Biochemist: Which surface does this nanobody cover on its target, a surface-adhesin protein E-like domain-containing protein from a Betaproteobacteria bacterium?

The target is: MRLTALGLTWVLLAGASPLTWAADWAAVGLFDQGTFYIDRDSIAREGEARKVWTMLDYRQPQHNSHGKTYRSTRSLQHIQCKTQQVKTLSLSFYSGARGSGDVLSSEGVIQDWQPIPPDSVVAKMARTVCGA

The starting nanobody is: QVQLQESGGGLVQAGGSLRLSCAASGRTSGIFTMAWFRQTPGKEREFVAAIQLLFIMELYADSVKGRLTISRGNAKNTVSLQMNVLKPDDTAVYYCAASSSLSSRGDYYWGQGTQVTVSS

The predicted pose of the binder on its target:
């Protein structure tokens, strides 16, 4: 009569940490001092409007009116798809490239709704986010 | 149809500071860029600085980097030019300008100008 000793080996499975979702920064176009990106994973629907995070990535360090040296900015853009209007809800200045480093300053709403200029990086952004 | 009004010009000693302001009124919808140019008699207008208002992109002429700073003013539709460590060569009429372009290379509407005089 053999009792198989239950070697209940507790295998501690290291739980897989949830993957950190990276932003999906897609280049939309160039501006004179660098590259304009949108975060395709940040596109949020608000009825017929959209919100999207954008990024300006500068080739050279920039100096702002508050005496800070920055390399990139991130901004939350609000797009009214039906009327083709845009405004900035917030904007933050970053010390590093591609939105890295320290947040140097942040600003709220900069302008009210403005018509999207045709044939611009903003028009390209609007086609992408309004099509989503 | 946009109207631009400069203020803050005047006489200042070399090494001094001055703050120019510009207010836009009238048809301001679709204005994305505001800029400062300057002109001495007998010369063409010279670009000084521009700010793009949707993304707050700042651009400066090499001759003014580190001394002159463009920014949004405290009131809506207002921009400022902070002028530090002024030199006699900075003496000029300073013009505010506005554009419907997202870039500093678009066509501009012009203000009347304000005189800045830097004495030694």
């Amino acid at each position: 009569m053999r009792l198989t000793a239950l070697g209940l080996t507790w295998v501690l499975l290291a739980g897989a940490s949830p993957l950190t979702w990276a932003a999906d920064w897609a280049a939309v176009g160039l501006f004179d001092q660098g590259t304009f990106y949108i975060d395709r994973d940040s596109i949020a629907r608000e009825g017929e409007a959209r919100k999207v995070w954008t990024m300006l990535d500068y080739r050279q360090p920039q100096h702002n009116s508050h005496g800070k040296t920055y390399r990139s900015t991130r901004s939350l853009q609000h797009i009214q798809c039906k009327t083709q209007q845009v405004k900035t809800l917030s904007l933050s200045f970053y010390s590093g490239a591609r939105g890295s480093g320290d947040v140097l300053s942040s600003e709220g709403v900069i302008q009210d709704w403005q018509p999207i200029p045709p044939d611009s990086v903003v028009a390209k952004m609007a086609r992408t986010v309004c099509g989503a | 149809q946009v109207q631009l009004q400069e203020s803050g010009g005047g006489l200042v000693q070399a090494g001094g500071s001055l703050r120019l302001s510009c207010a836009a009124s009238g048809r301001t919808s679709g204005i994305f860029t505001m800029a400062w140019f300057r002109q001495t008699p007998g010369k063409e207008r010279e670009f000084v600085a521009a700010i793009q208002l949707l993304f707050i992109m700042e651009l400066y002429a090499d001759s003014v980097k580190g001394r002159l700073t463009i920014s949004r003013g405290n009131a809506k539709n207002t921009v400022s030019l902070q002028m530090n460590v002024l030199k006699p060569d900075d003496t000029a009429v300073y013009y505010c300008a506005a554009s419907s372009s997202l870039s500093s290379r678009g066509d501009y509407y012009w203000g009347q100008g304000t005189q800045v005089t830097v004495s030694s």

Structural biologist: It covers a largely hydrophobic face of strands, a short helix and the flanking loops. CDR2 lies against the strands, CDR1 meets the loop around target Gln114, and CDR3 reaches target Asp32 and Val122. Numbering is sequential along each chain, with no antibody scheme. All structures and outcomes here are computed predictions, plausible but untested by experiment.

Biochemist: What do F55W in CDR2 and R105N in CDR3 do?

Structural biologist: Predicted binding is greatly reduced, so the starting design remains the baseline. Binder Phe55 sits among target Phe36, Leu56, Gln77 and Val122. The larger tryptophan trades Gln77 for Val121, and the nanobody shifts. Binder Asn105, short and neutral, loses arginine's salt bridge to target Asp32. Either edit could be responsible.

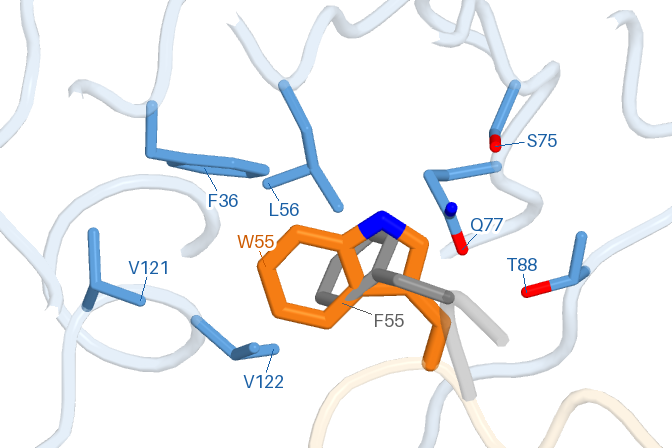
F55W near target Phe36, Leu56 and Val122, with the old side chain gray, the new one orange and target residues blue. Dashes in these pictures mark polar contacts in a single prediction; the discussion ignores those that don't recur across predictions.

Biochemist: How about L54I and I56E in CDR2, with S103E in CDR3?

Structural biologist: This is a far poorer predicted binder. It has no reliable placement on the target, so its contacts cannot be read. In the baseline, binder Leu54 rests against target Val86, Lys87 and Val122, binder Ile56 meets target Leu91, and binder Ser103 grazes target Asp32. Two new negative charges may be costly, but that is a guess.

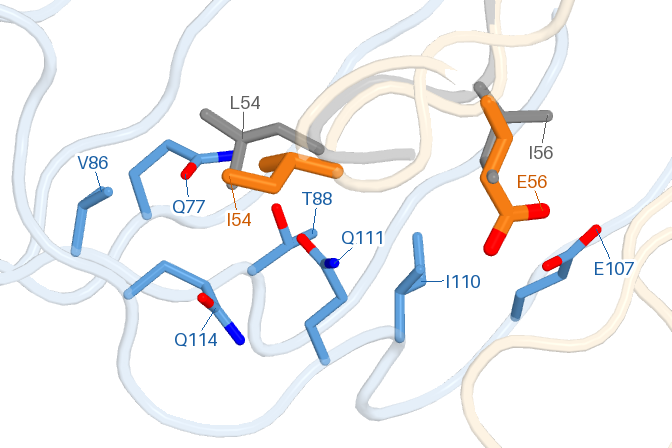
L54I and I56E laid onto the baseline's pose, near target Val86, Thr88 and Gln111.

Biochemist: And M57A in CDR2 with S104I in CDR3?

Structural biologist: Predicted binding is improved, and both edits enter the baseline. Binder Met57 touches target Phe31 and Leu56, whereas alanine only brushes target Tyr58. Binder position 104 goes from grazing target Asp32 to a backbone hydrogen bond with it, and binder Glu58 and Leu59 both reach target Gln33. Removing bulk may let the loops settle, though neither edit is isolated.

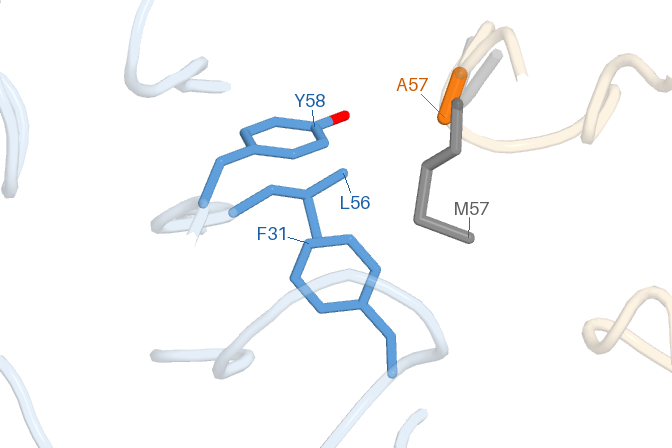
M57A beside target Phe31, Leu56 and Tyr58.

Biochemist: What comes of T28A in CDR1, together with F55W and R105M?

Structural biologist: Predicted affinity is much lower, and no trustworthy complex emerges. Binder Thr28 has only a faint contact with target Gln114 to lose. As in round one, the other edits enlarge the ring at binder position 55 and remove the charge facing target Asp32, so they are likelier culprits.

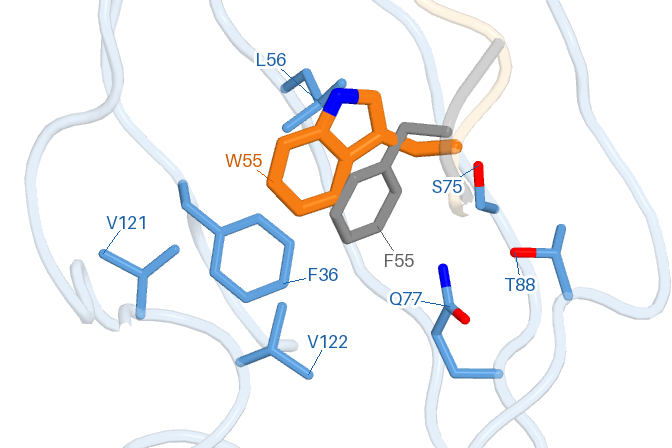
F55W among target Phe36, Leu56, Gln77 and Val122.

Biochemist: What about S29W in CDR1 with I56E?

Structural biologist: Predicted binding is essentially unchanged, and the baseline stays. Binder Ser29 skims target Gln114 and Pro115, while tryptophan spreads across both and adds Gln85 and Trp113. Binder Glu56 keeps isoleucine's contact with target Leu91 but loses Val109. A gain and a loss may cancel, or both may matter little.

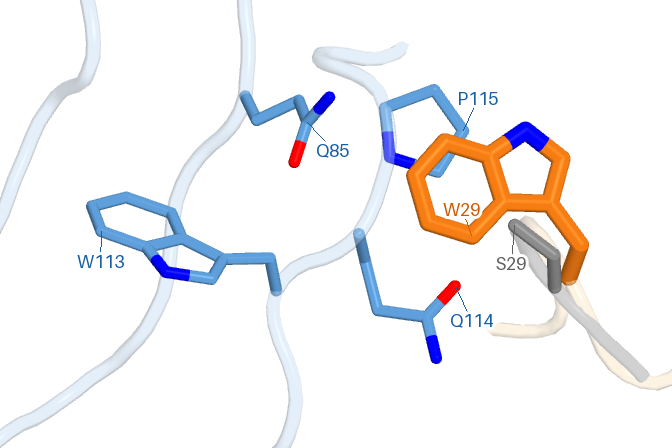
S29W beside target Gln85, Trp113, Gln114 and Pro115.

Biochemist: Suppose we pair L54I with S103E.

Structural biologist: That is predicted to impair binding. Binder Ile54 keeps target Val86 and the backbone hydrogen bond to Thr88, but swaps Lys87 for Pro117 and loses the bond to Gln111. Binder Ser103 hydrogen-bonds to target Asp32. Glutamate bonds to that residue's backbone, but brings two negative charges together. CDR1 also loses contacts with target Gln114, so the cause is unclear.

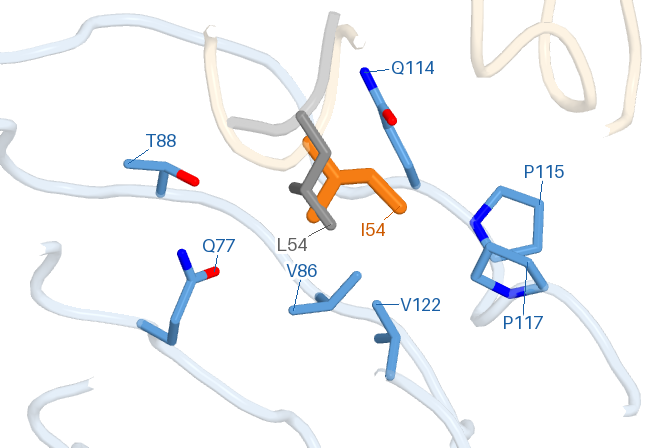
L54I near target Val86, Thr88 and Pro117.

Biochemist: And L59Y in CDR2 with S103E?

Structural biologist: This is a better predicted binder, and both edits carry forward. Like leucine, binder Tyr59 touches target Gln33, but its ring also meets target Tyr58, with which it forms a hydrogen bond. Binder Glu103 gives up serine's hydrogen bond and lies against target Phe31 and Asp32, despite the like charge. The backbone bonds gained in round three disappear. Tyrosine plausibly drives the gain, but the edits come together.

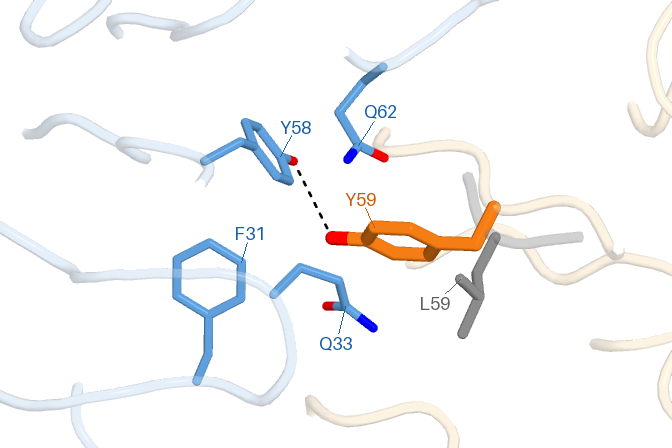
L59Y beside target Gln33 and Tyr58.

Biochemist: What happens with L53D and Y59H, both in CDR2?

Structural biologist: Predicted binding is sharply reduced. Binder His59 still touches target Tyr58, but loses Gln33 and hydrogen-bonds to Gln62 instead. Binder Asp53 retains leucine's backbone bond to target Gln111, while neighboring Leu54 loses its own. The smaller ring or the new charge could each unsettle the loop.

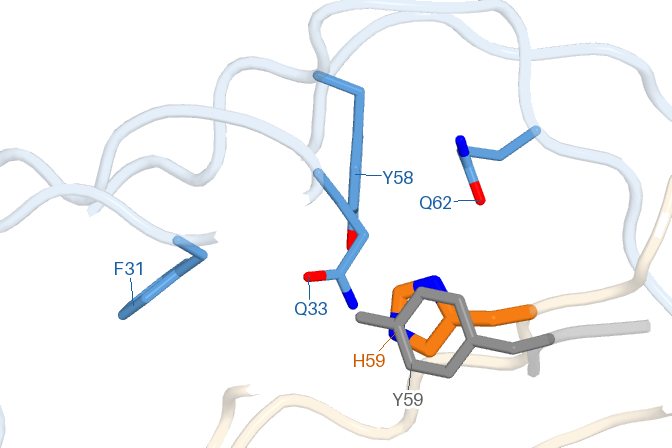
Y59H near target Gln33, Tyr58 and Gln62.

Biochemist: How do E58T in CDR2 and L102F in CDR3 fare?

Structural biologist: Together they are expected to hurt badly. Binder Glu58 lies along target Asn64 and Ser65, hydrogen-bonding to the serine's side chain and backbone. The shorter threonine makes only glancing contacts, and binder Tyr59 loses target Tyr58. Binder Phe102 adds target Ser120 and Val121 to leucine's Pro117 and Val122, so I suspect the loss comes from E58T.

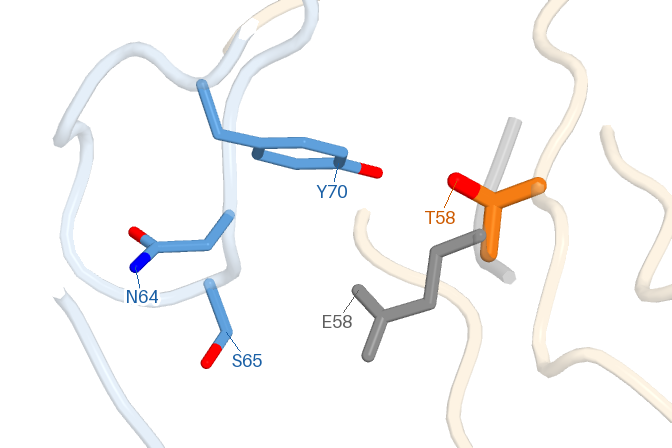
E58T near target Asn64, Ser65 and Tyr70.

Biochemist: What if S29W, L54I and L102F are combined?

Structural biologist: Predicted affinity is higher, and all three join the baseline. Binder Trp29 again covers target Gln85 and Trp113 through Pro115, Ile54 trades target Lys87 for Pro117, and Phe102 extends along the target helix. Framework Arg72 gains a hydrogen bond to the backbone of target Ile110, although binder Gly30 and Phe32 lose target Gln114. Broader nonpolar contact around the two target prolines may explain the gain, but no single edit can claim it.

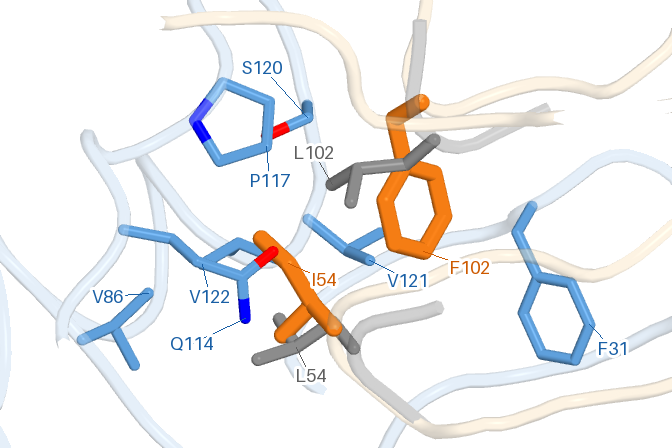
L54I and L102F near target Val86, Pro117, Val121 and Val122.

Biochemist: What is the effect of F55V and I56G?

Structural biologist: Predicted binding is reduced. Binder Val55 still touches target Phe36 and Leu56, but lacks phenylalanine's contacts with Gln77 and Val122. Glycine at binder position 56 gives up target Val109. The nanobody shifts, and binder Glu58 loses its bonds to target Ser65. The smaller residues probably leave this hydrophobic face underfilled.

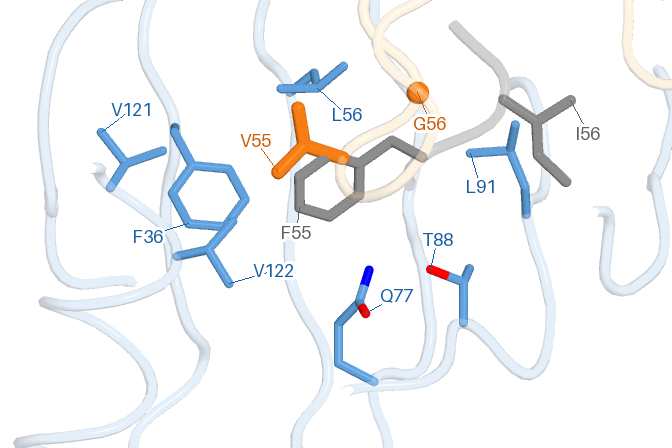
F55V and I56G near target Phe36, Leu56, Leu91 and Val122.

Biochemist: And W29I, I54L and F102Y?

Structural biologist: They give a poorer predicted binder. Of tryptophan's partners, binder Ile29 keeps only target Pro115. Binder Leu54 exchanges target Pro117 for Lys87 and Val122, while Tyr102, with its added hydroxyl, loses target Val121. Reduced coverage at positions 29 and 102 is a reasonable explanation.

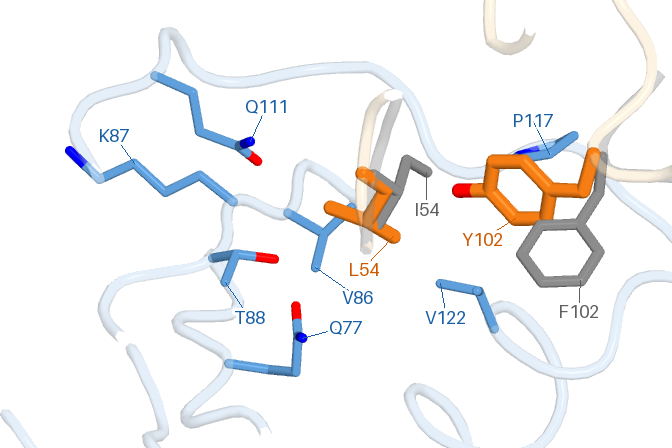
I54L and F102Y near target Val86, Lys87, Pro117 and Val122.

Biochemist: What do F32Y in CDR1 and E103L do?

Structural biologist: They are predicted to impair binding. Binder Tyr32 keeps target Pro115 and Pro117 and adds a hydrogen bond to the Pro115 backbone. Binder Leu103 removes the like charge beside target Asp32, but loses glutamate's bond to that backbone and its contact with target Phe31. Binder Glu58 also loses its bonds to target Ser65. Those losses may outweigh the apparent gains.

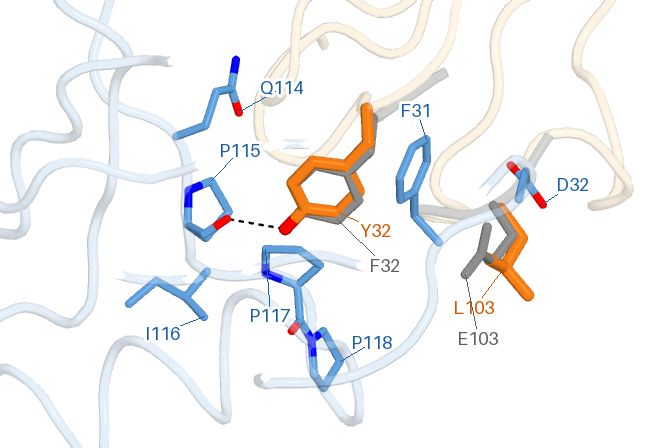
F32Y and E103L near target Phe31, Asp32, Pro115 and Pro117.

Biochemist: How about I54Q, F55I and I104N?

Structural biologist: Predicted affinity is far lower, with no dependable binding arrangement to inspect. In the baseline, binder Ile104 just brushes target Gln33, whereas Ile54 and Phe55 sit against target Val86, Pro117, Phe36 and Val122. Making one polar and removing the other's ring probably disrupts the center of the interface.

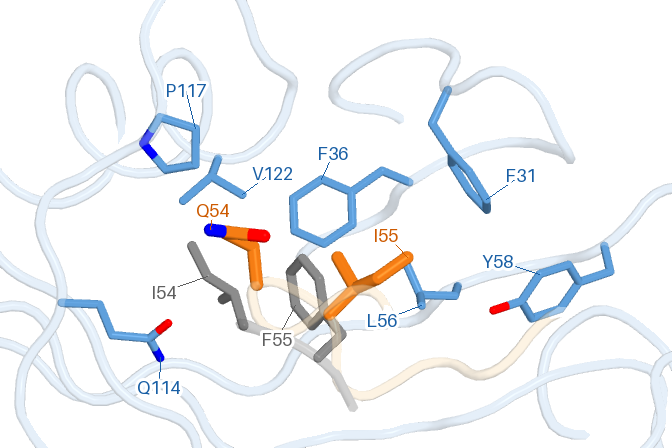
F55I and I54Q laid onto the baseline's pose, near target Phe36, Leu56, Pro117 and Val122.

Biochemist: And W29F, I54L and F102L?

Structural biologist: Predicted binding is reduced. Binder Phe29 keeps target Gln114 and Pro115 but misses Gln85 and Trp113. Binder Leu54 trades target Pro117 for Lys87, and Leu102 loses target Ser120 and Val121. This largely undoes round ten, and phenylalanine at position 29 does not appear to compensate.

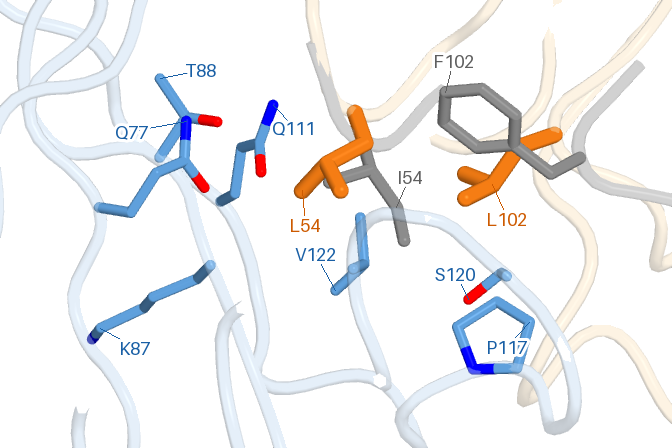
I54L and F102L near target Lys87, Pro117, Ser120 and Val122.

Biochemist: Which design comes out best overall?

Structural biologist: The one from round ten, carrying S29W, L54I, M57A, L59Y, L102F, S103E and S104I. It is a far better predicted binder than the start, and its interface is modelled with confidence.

Its sequence is: QVQLQESGGGLVQAGGSLRLSCAASGRTWGIFTMAWFRQTPGKEREFVAAIQLIFIAEYYADSVKGRLTISRGNAKNTVSLQMNVLKPDDTAVYYCAASSSFEIRGDYYWGQGTQVTVSS

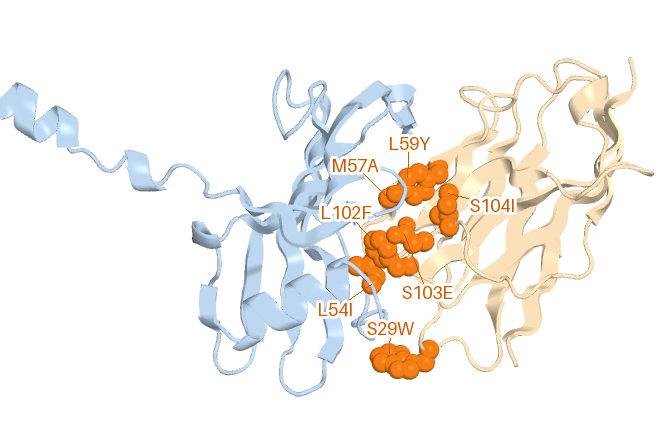
The whole final complex, with the target pale blue, the binder pale orange and side chains that differ from the start as orange spheres.

Biochemist: So what does this target want from a binder?

Structural biologist: The predictions favor a hydrophobic center with polar anchors around it, though edits always come in groups, so each preference is an inference. At the center, binder Phe55 fits against target Phe36, Leu56 and Val122, flanked by nonpolar residues at 54 and 56, while alanine suffices at 57. Binder Trp29, Phe32 and Phe102 supply broad rings for the target's proline-rich loop and helix.

At the rim, the predictions favor binder Glu58 for target Ser65, Tyr59 for target Tyr58, and positively charged Arg105 for target Asp32. Binder Glu103 is accommodated there despite its charge.

They argue against enlarging or shrinking Phe55, shortening Glu58, neutralizing Arg105, or putting a polar residue at 53 or 54. With Trp29 and Phe102 in place, avoid trading them for smaller side chains.